The target is an archaeal PqqD family protein: MFIPHRTDIQWEYFGPPGPHPDIEGVCGRRVRIIQEKNLSKFEKFISALMKAPTHVNRDLDDLNSLMWELMDGNRNFAEIVQLMDSTFHERMIPTTERSLASIDQLVKLGYVRIDPLVDENLSA

The starting nanobody, numbered sequentially, was: QVQLVESGGGLVQPGGSLRLSCAASGSISSFFLVGWYRQAPGEQRESVASMLLFSITNYADSVKGRFTISRDNAKNTVALQMNSLKPEDTAVYYCHAAGVAGPKDPQYWGQGTQVTVSS

All structures and effects described here are computed predictions, plausible but untested by experiment.

The first candidate swapped serine 27 to aspartate and serine 55 to aspartate, and was a poorer predicted binder. Ser27 had only grazed the target's Glu97, while Ser55 hydrogen-bonded to its Asp104. Both swaps put negative charge beside negative charge, which may explain why no reliable binding pose emerged.

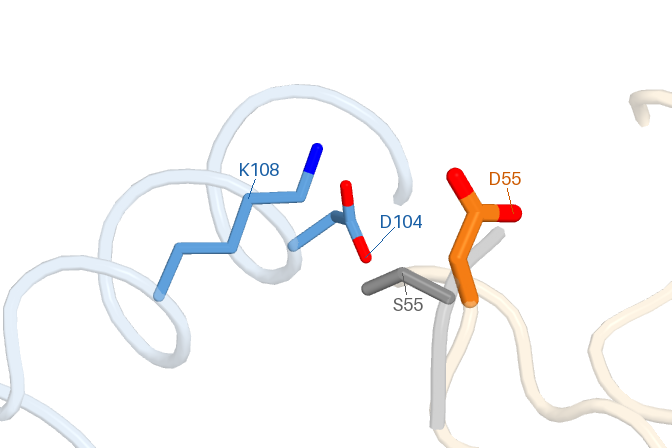
Serine 55 to aspartate, overlaid on the earlier pose near Asp104 and Lys108, with the old side chain gray, the new one orange and target residues blue. These views use one predicted model apiece and draw its polar contacts as dashes; the text counts only contacts that most of the models share.

Changing leucine 52 to proline, leucine 53 to valine and aspartate 105 to asparagine was expected to reduce affinity. In CDR2, Leu52 had rested against the target's Ile114, and Leu53 against Phe2, Ile103 and Asp104. In CDR3, Asp105 had hydrogen-bonded to the target's Met1 backbone. Shorter side chains or the lost charge could account for the uncertain pose.

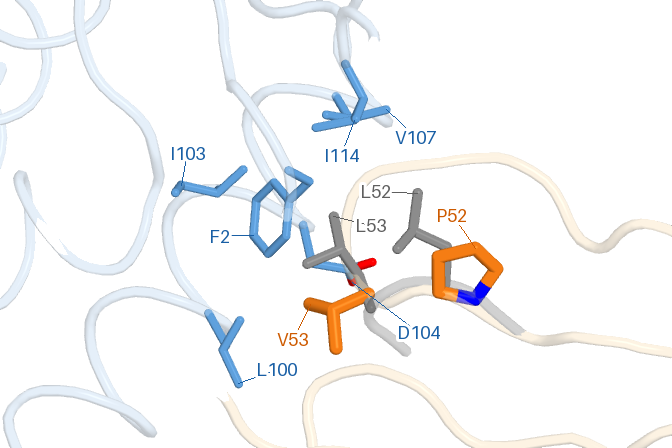
Leucine 52 to proline and leucine 53 to valine, overlaid on the earlier pose near target Phe2, Ile103 and Ile114.

Leucine 53 to tyrosine, made alone, was predicted to be deleterious. The model could no longer place the nanobody dependably, suggesting that the space by the target's Phe2 and Ile103 suited leucine better than a large, polar-tipped ring.

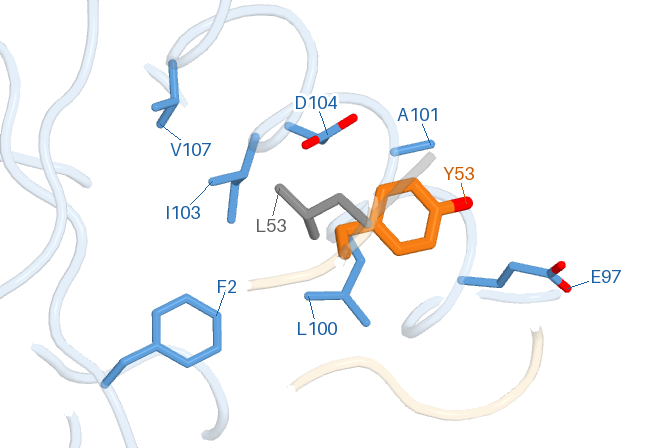
Leucine 53 to tyrosine, with target Phe2, Ile103 and Asp104.

With aspartate 105 to glutamate, predicted affinity increased. Aspartate had bonded to the target's Met1 backbone, whereas glutamate lay against Met1, Asn76 and Ala78 and hydrogen-bonded to the backbones of Phe2, Phe77 and Ala78. The extra methylene probably brought the carboxylate within reach of the exposed amides at the start of a helix. The pose shifted, costing the binder's Ser29 its hydrogen bond to target Glu97. This candidate became the incumbent.

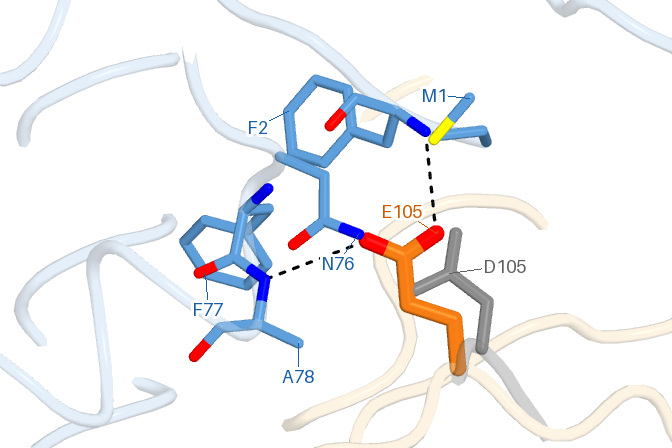
Aspartate 105 to glutamate near target Met1, Phe2, Phe77 and Ala78, with the old binder overlaid on the new pose.

Serine 30 to proline was expected to reduce affinity sharply. Ser30, in CDR1, had touched the target's Thr96, and the variant had no credible pose. Proline restricts the backbone and removes its amide hydrogen, so it may have distorted the loop.

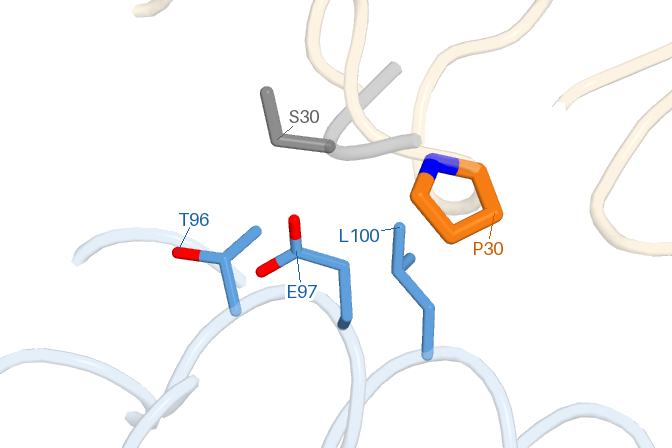
Serine 30 to proline, overlaid on the earlier pose near target Thr96 and Glu97.

A candidate combining serine 29 to leucine, phenylalanine 32 to aspartate and glutamate 105 to asparagine was a far poorer predicted binder, with no settled pose. Ser29 had met the target's Glu97, and Phe32 its Phe2 and Phe77. Putting a charge against those rings was a plausible cause, but so was shortening and neutralizing the binder's backbone-bonding Glu105.

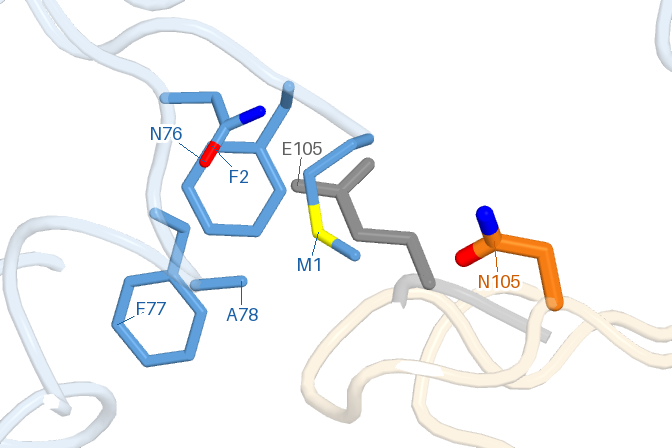
Glutamate 105 to asparagine, with target Met1, Phe2, Phe77 and Ala78.

Predicted affinity fell steeply with phenylalanine 54 to glycine, proline 103 to alanine and glutamate 105 to aspartate. Phe54 had covered the target's Leu100 and Ala101, and Pro103 had brushed Ala78 and Gln82. The candidate lacked a trustworthy pose, perhaps because glycine and alanine loosened two loops while aspartate gave up glutamate's reach.

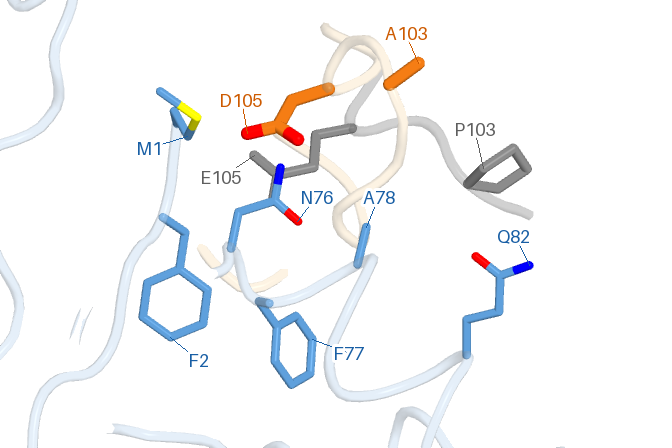
Glutamate 105 to aspartate and proline 103 to alanine, overlaid on the earlier pose near target Phe77, Ala78 and Gln82.

Phenylalanine 31 to methionine with proline 103 to arginine was predicted to be beneficial. Before and after, residue 31 skimmed the target's Leu100, and residue 103 its Ala78 and Gln82, so the contacts did not explain the gain. Both swaps were carried forward.

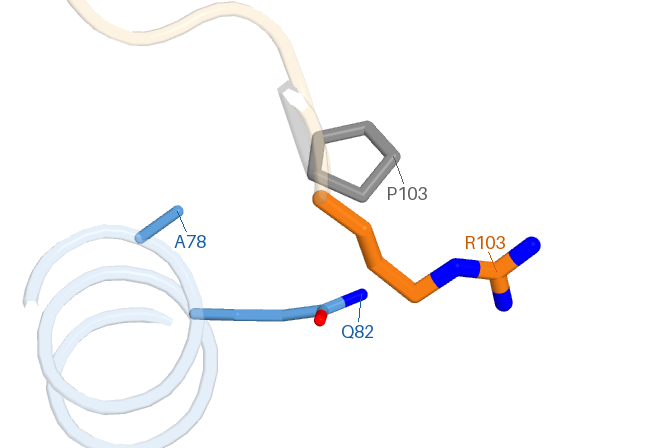
Proline 103 to arginine, with target Ala78 and Gln82.

Swapping serine 29 to threonine, phenylalanine 32 to arginine and isoleucine 56 to valine gave a much poorer predicted binder that could not be placed reliably. Ser29 had been hydrogen-bonding to the target's Glu97 again, and Ile56 had leaned on Val107. Like aspartate, arginine brought charge to the aromatic contact with target Phe2 and Phe77, a likely liability, though neither was tried alone.

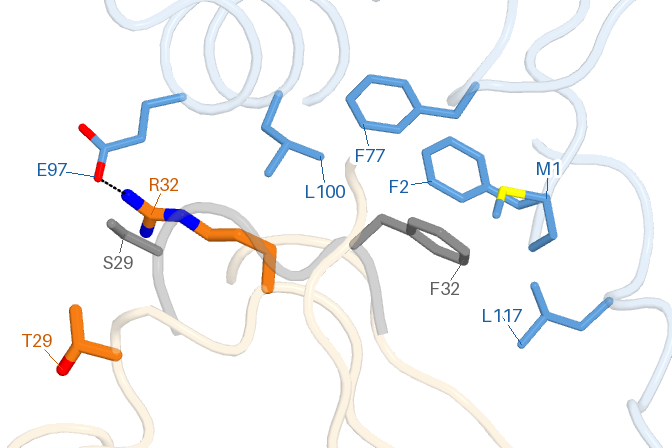
Phenylalanine 32 to arginine and serine 29 to threonine, with target Phe2, Phe77 and Glu97.

Serine 27 to aspartate with leucine 53 to arginine was predicted to be strongly deleterious, and the pose became uncertain. Ser27 had again been marginal to the target's Glu97, but Leu53 had nestled among Phe2, Ile103, Asp104 and Ile114. That largely nonpolar setting probably suited arginine poorly, despite the acid nearby.

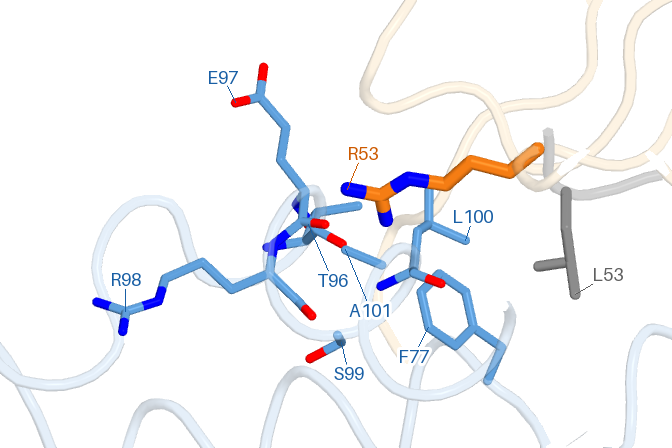
Leucine 53 to arginine, overlaid on the earlier pose near target Phe77, Glu97 and Leu100.

Leucine 33 to asparagine was predicted to be neutral. Its contact with the target's Leu117 disappeared and the pose shifted. The binder's Phe32 gained target Met1 and Leu100, and Leu52 gained Phe2, while Glu105 lost its hold on Ala78. These changes apparently balanced, and the incumbent stayed.

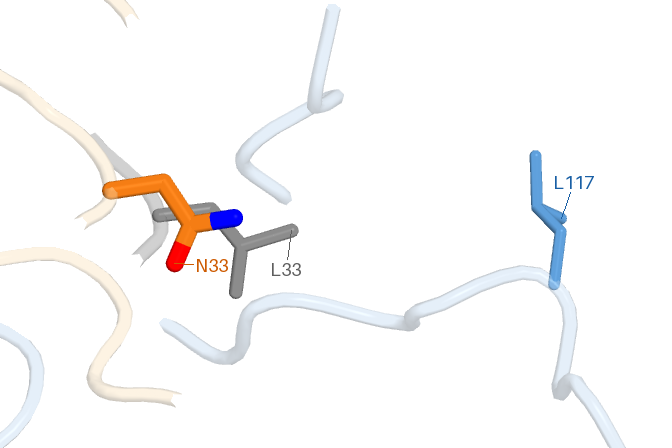
Leucine 33 to asparagine, with target Leu117.

Phenylalanine 54 to proline together with valine 100 to proline was expected to enhance affinity. Pro100 kept valine's contacts with the target's Phe77 and Ala78 and added Thr96. Pro54 still touched target Asp104 but gave up Leu100, Ala101 and a backbone hydrogen bond to Asp104. Neighboring Ser55 gained such a bond, plus contact with the target's Lys108. The prolines may have held their loops in useful shapes, and both joined the incumbent.

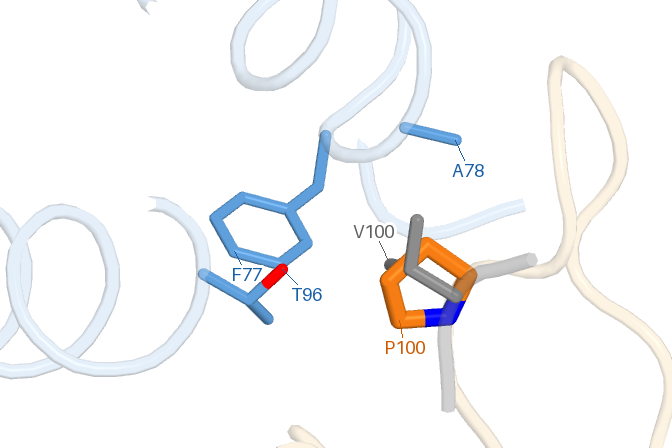
Valine 100 to proline, with target Phe77, Ala78 and Thr96.

With glycine 102 to threonine and lysine 104 to arginine, predicted affinity decreased greatly and no convincing pose remained. Both original residues had only brushed the target's Ala78, with Gly102 also near Gln82. Such slight contacts explained little, although CDR3 may have needed glycine's small size or backbone freedom.

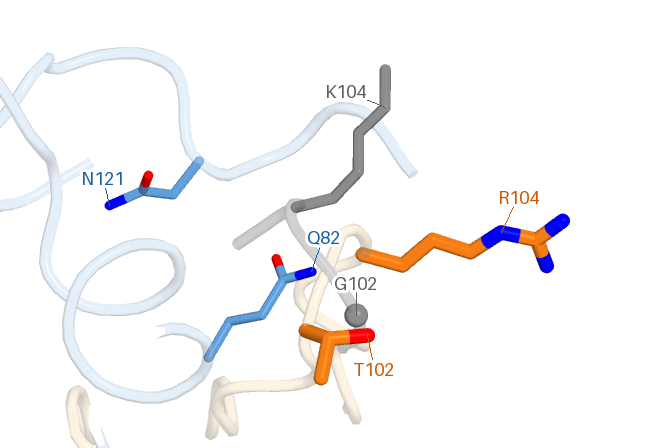
Glycine 102 to threonine and lysine 104 to arginine, with target Gln82 and Asn121.

Leucine 33 to asparagine, lysine 104 to glycine and proline 106 to valine made a better predicted binder. Positions 33 and 106 had no lasting target contact before or after, and Gly104 merely skimmed Met1 and Ala78. Elsewhere, Ser29 settled against the target's Glu97, Phe32 reached Met1, and Arg103 hydrogen-bonded to the Asn76 backbone, while Glu105 let go of Asn76 and the Phe77 backbone. The benefit was probably indirect, through loop shape, and all three swaps were kept.

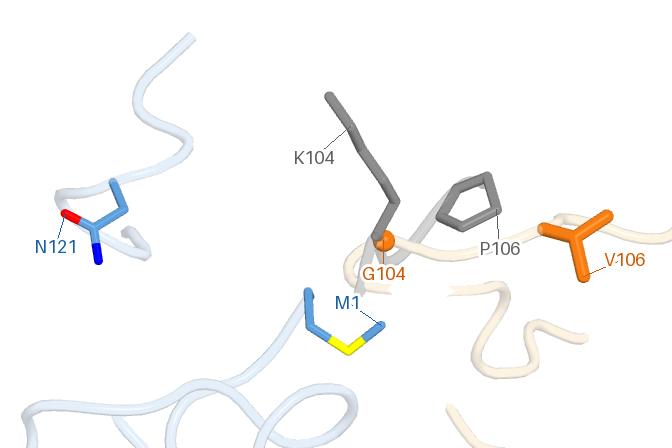
Lysine 104 to glycine and proline 106 to valine, with target Met1 and Asn121.

Predicted affinity increased with valine 34 to leucine, threonine 57 to isoleucine and glycine 99 to arginine. None of these positions touched the target consistently in either design, but the binder's Arg103 gained a salt bridge to target Glu79. One or more swaps may have repositioned CDR3, and this candidate became the incumbent.

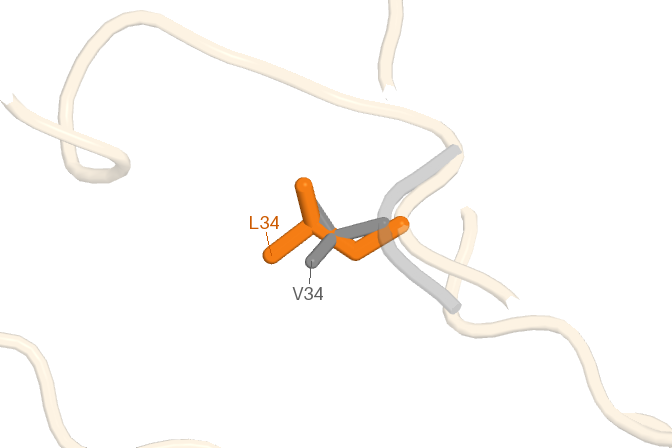
Valine 34 to leucine, with no target residue close enough to draw.

Leucine 53 to phenylalanine, glycine 102 to aspartate and glutamate 105 to aspartate were together expected to reduce affinity markedly. Leu53 had lain against the target's Asp104 and Ile114, Gly102 near Ala78 and Gln82, and Glu105 had bonded to the Met1 backbone. Crowding at 53 or 102, or shorter reach at 105, could each explain the unresolved pose.

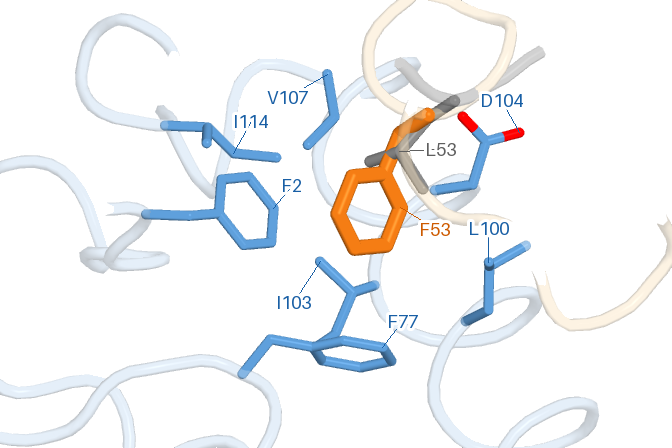
Leucine 53 to phenylalanine, with target Phe2, Ile103, Asp104 and Ile114.

The best design, a far better predicted binder than the start and one with a confidently modelled interface, was the incumbent that had acquired Leu34, Ile57 and Arg99: QVQLVESGGGLVQPGGSLRLSCAASGSISSMFNLGWYRQAPGEQRESVASMLLPSIINYADSVKGRFTISRDNAKNTVALQMNSLKPEDTAVYYCHAARPAGRGEVQYWGQGTQVTVSS

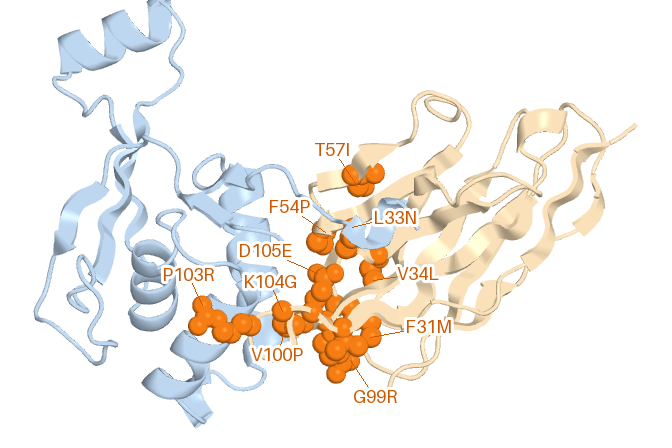
The final complex, with the target pale blue, the binder pale orange and side chains that differ from the start as orange spheres.

The predictions favored nonpolar cover for the target's hydrophobic surface: an aromatic Phe32 against Met1, Phe2 and Phe77, aliphatic Leu52, Leu53 and Ile56 around Ile114, and a compact Pro100 against Phe77, Ala78 and Thr96. On the polar side, they favored serines at 29 and 30 beside the target's Glu97 and Thr96, Pro54 and a hydrogen-bonding Ser55 at Asp104, Arg103 opposite Glu79, and the long acidic Glu105 at the target's N-terminal backbone.

They argued most directly against proline at binder position 30, tyrosine at 53 and aspartate in place of Glu105. More tentatively, because these swaps came in combinations, they disfavored charge at 32, acids at 27 and 55, other replacements for Leu53, and any side chain on Gly102.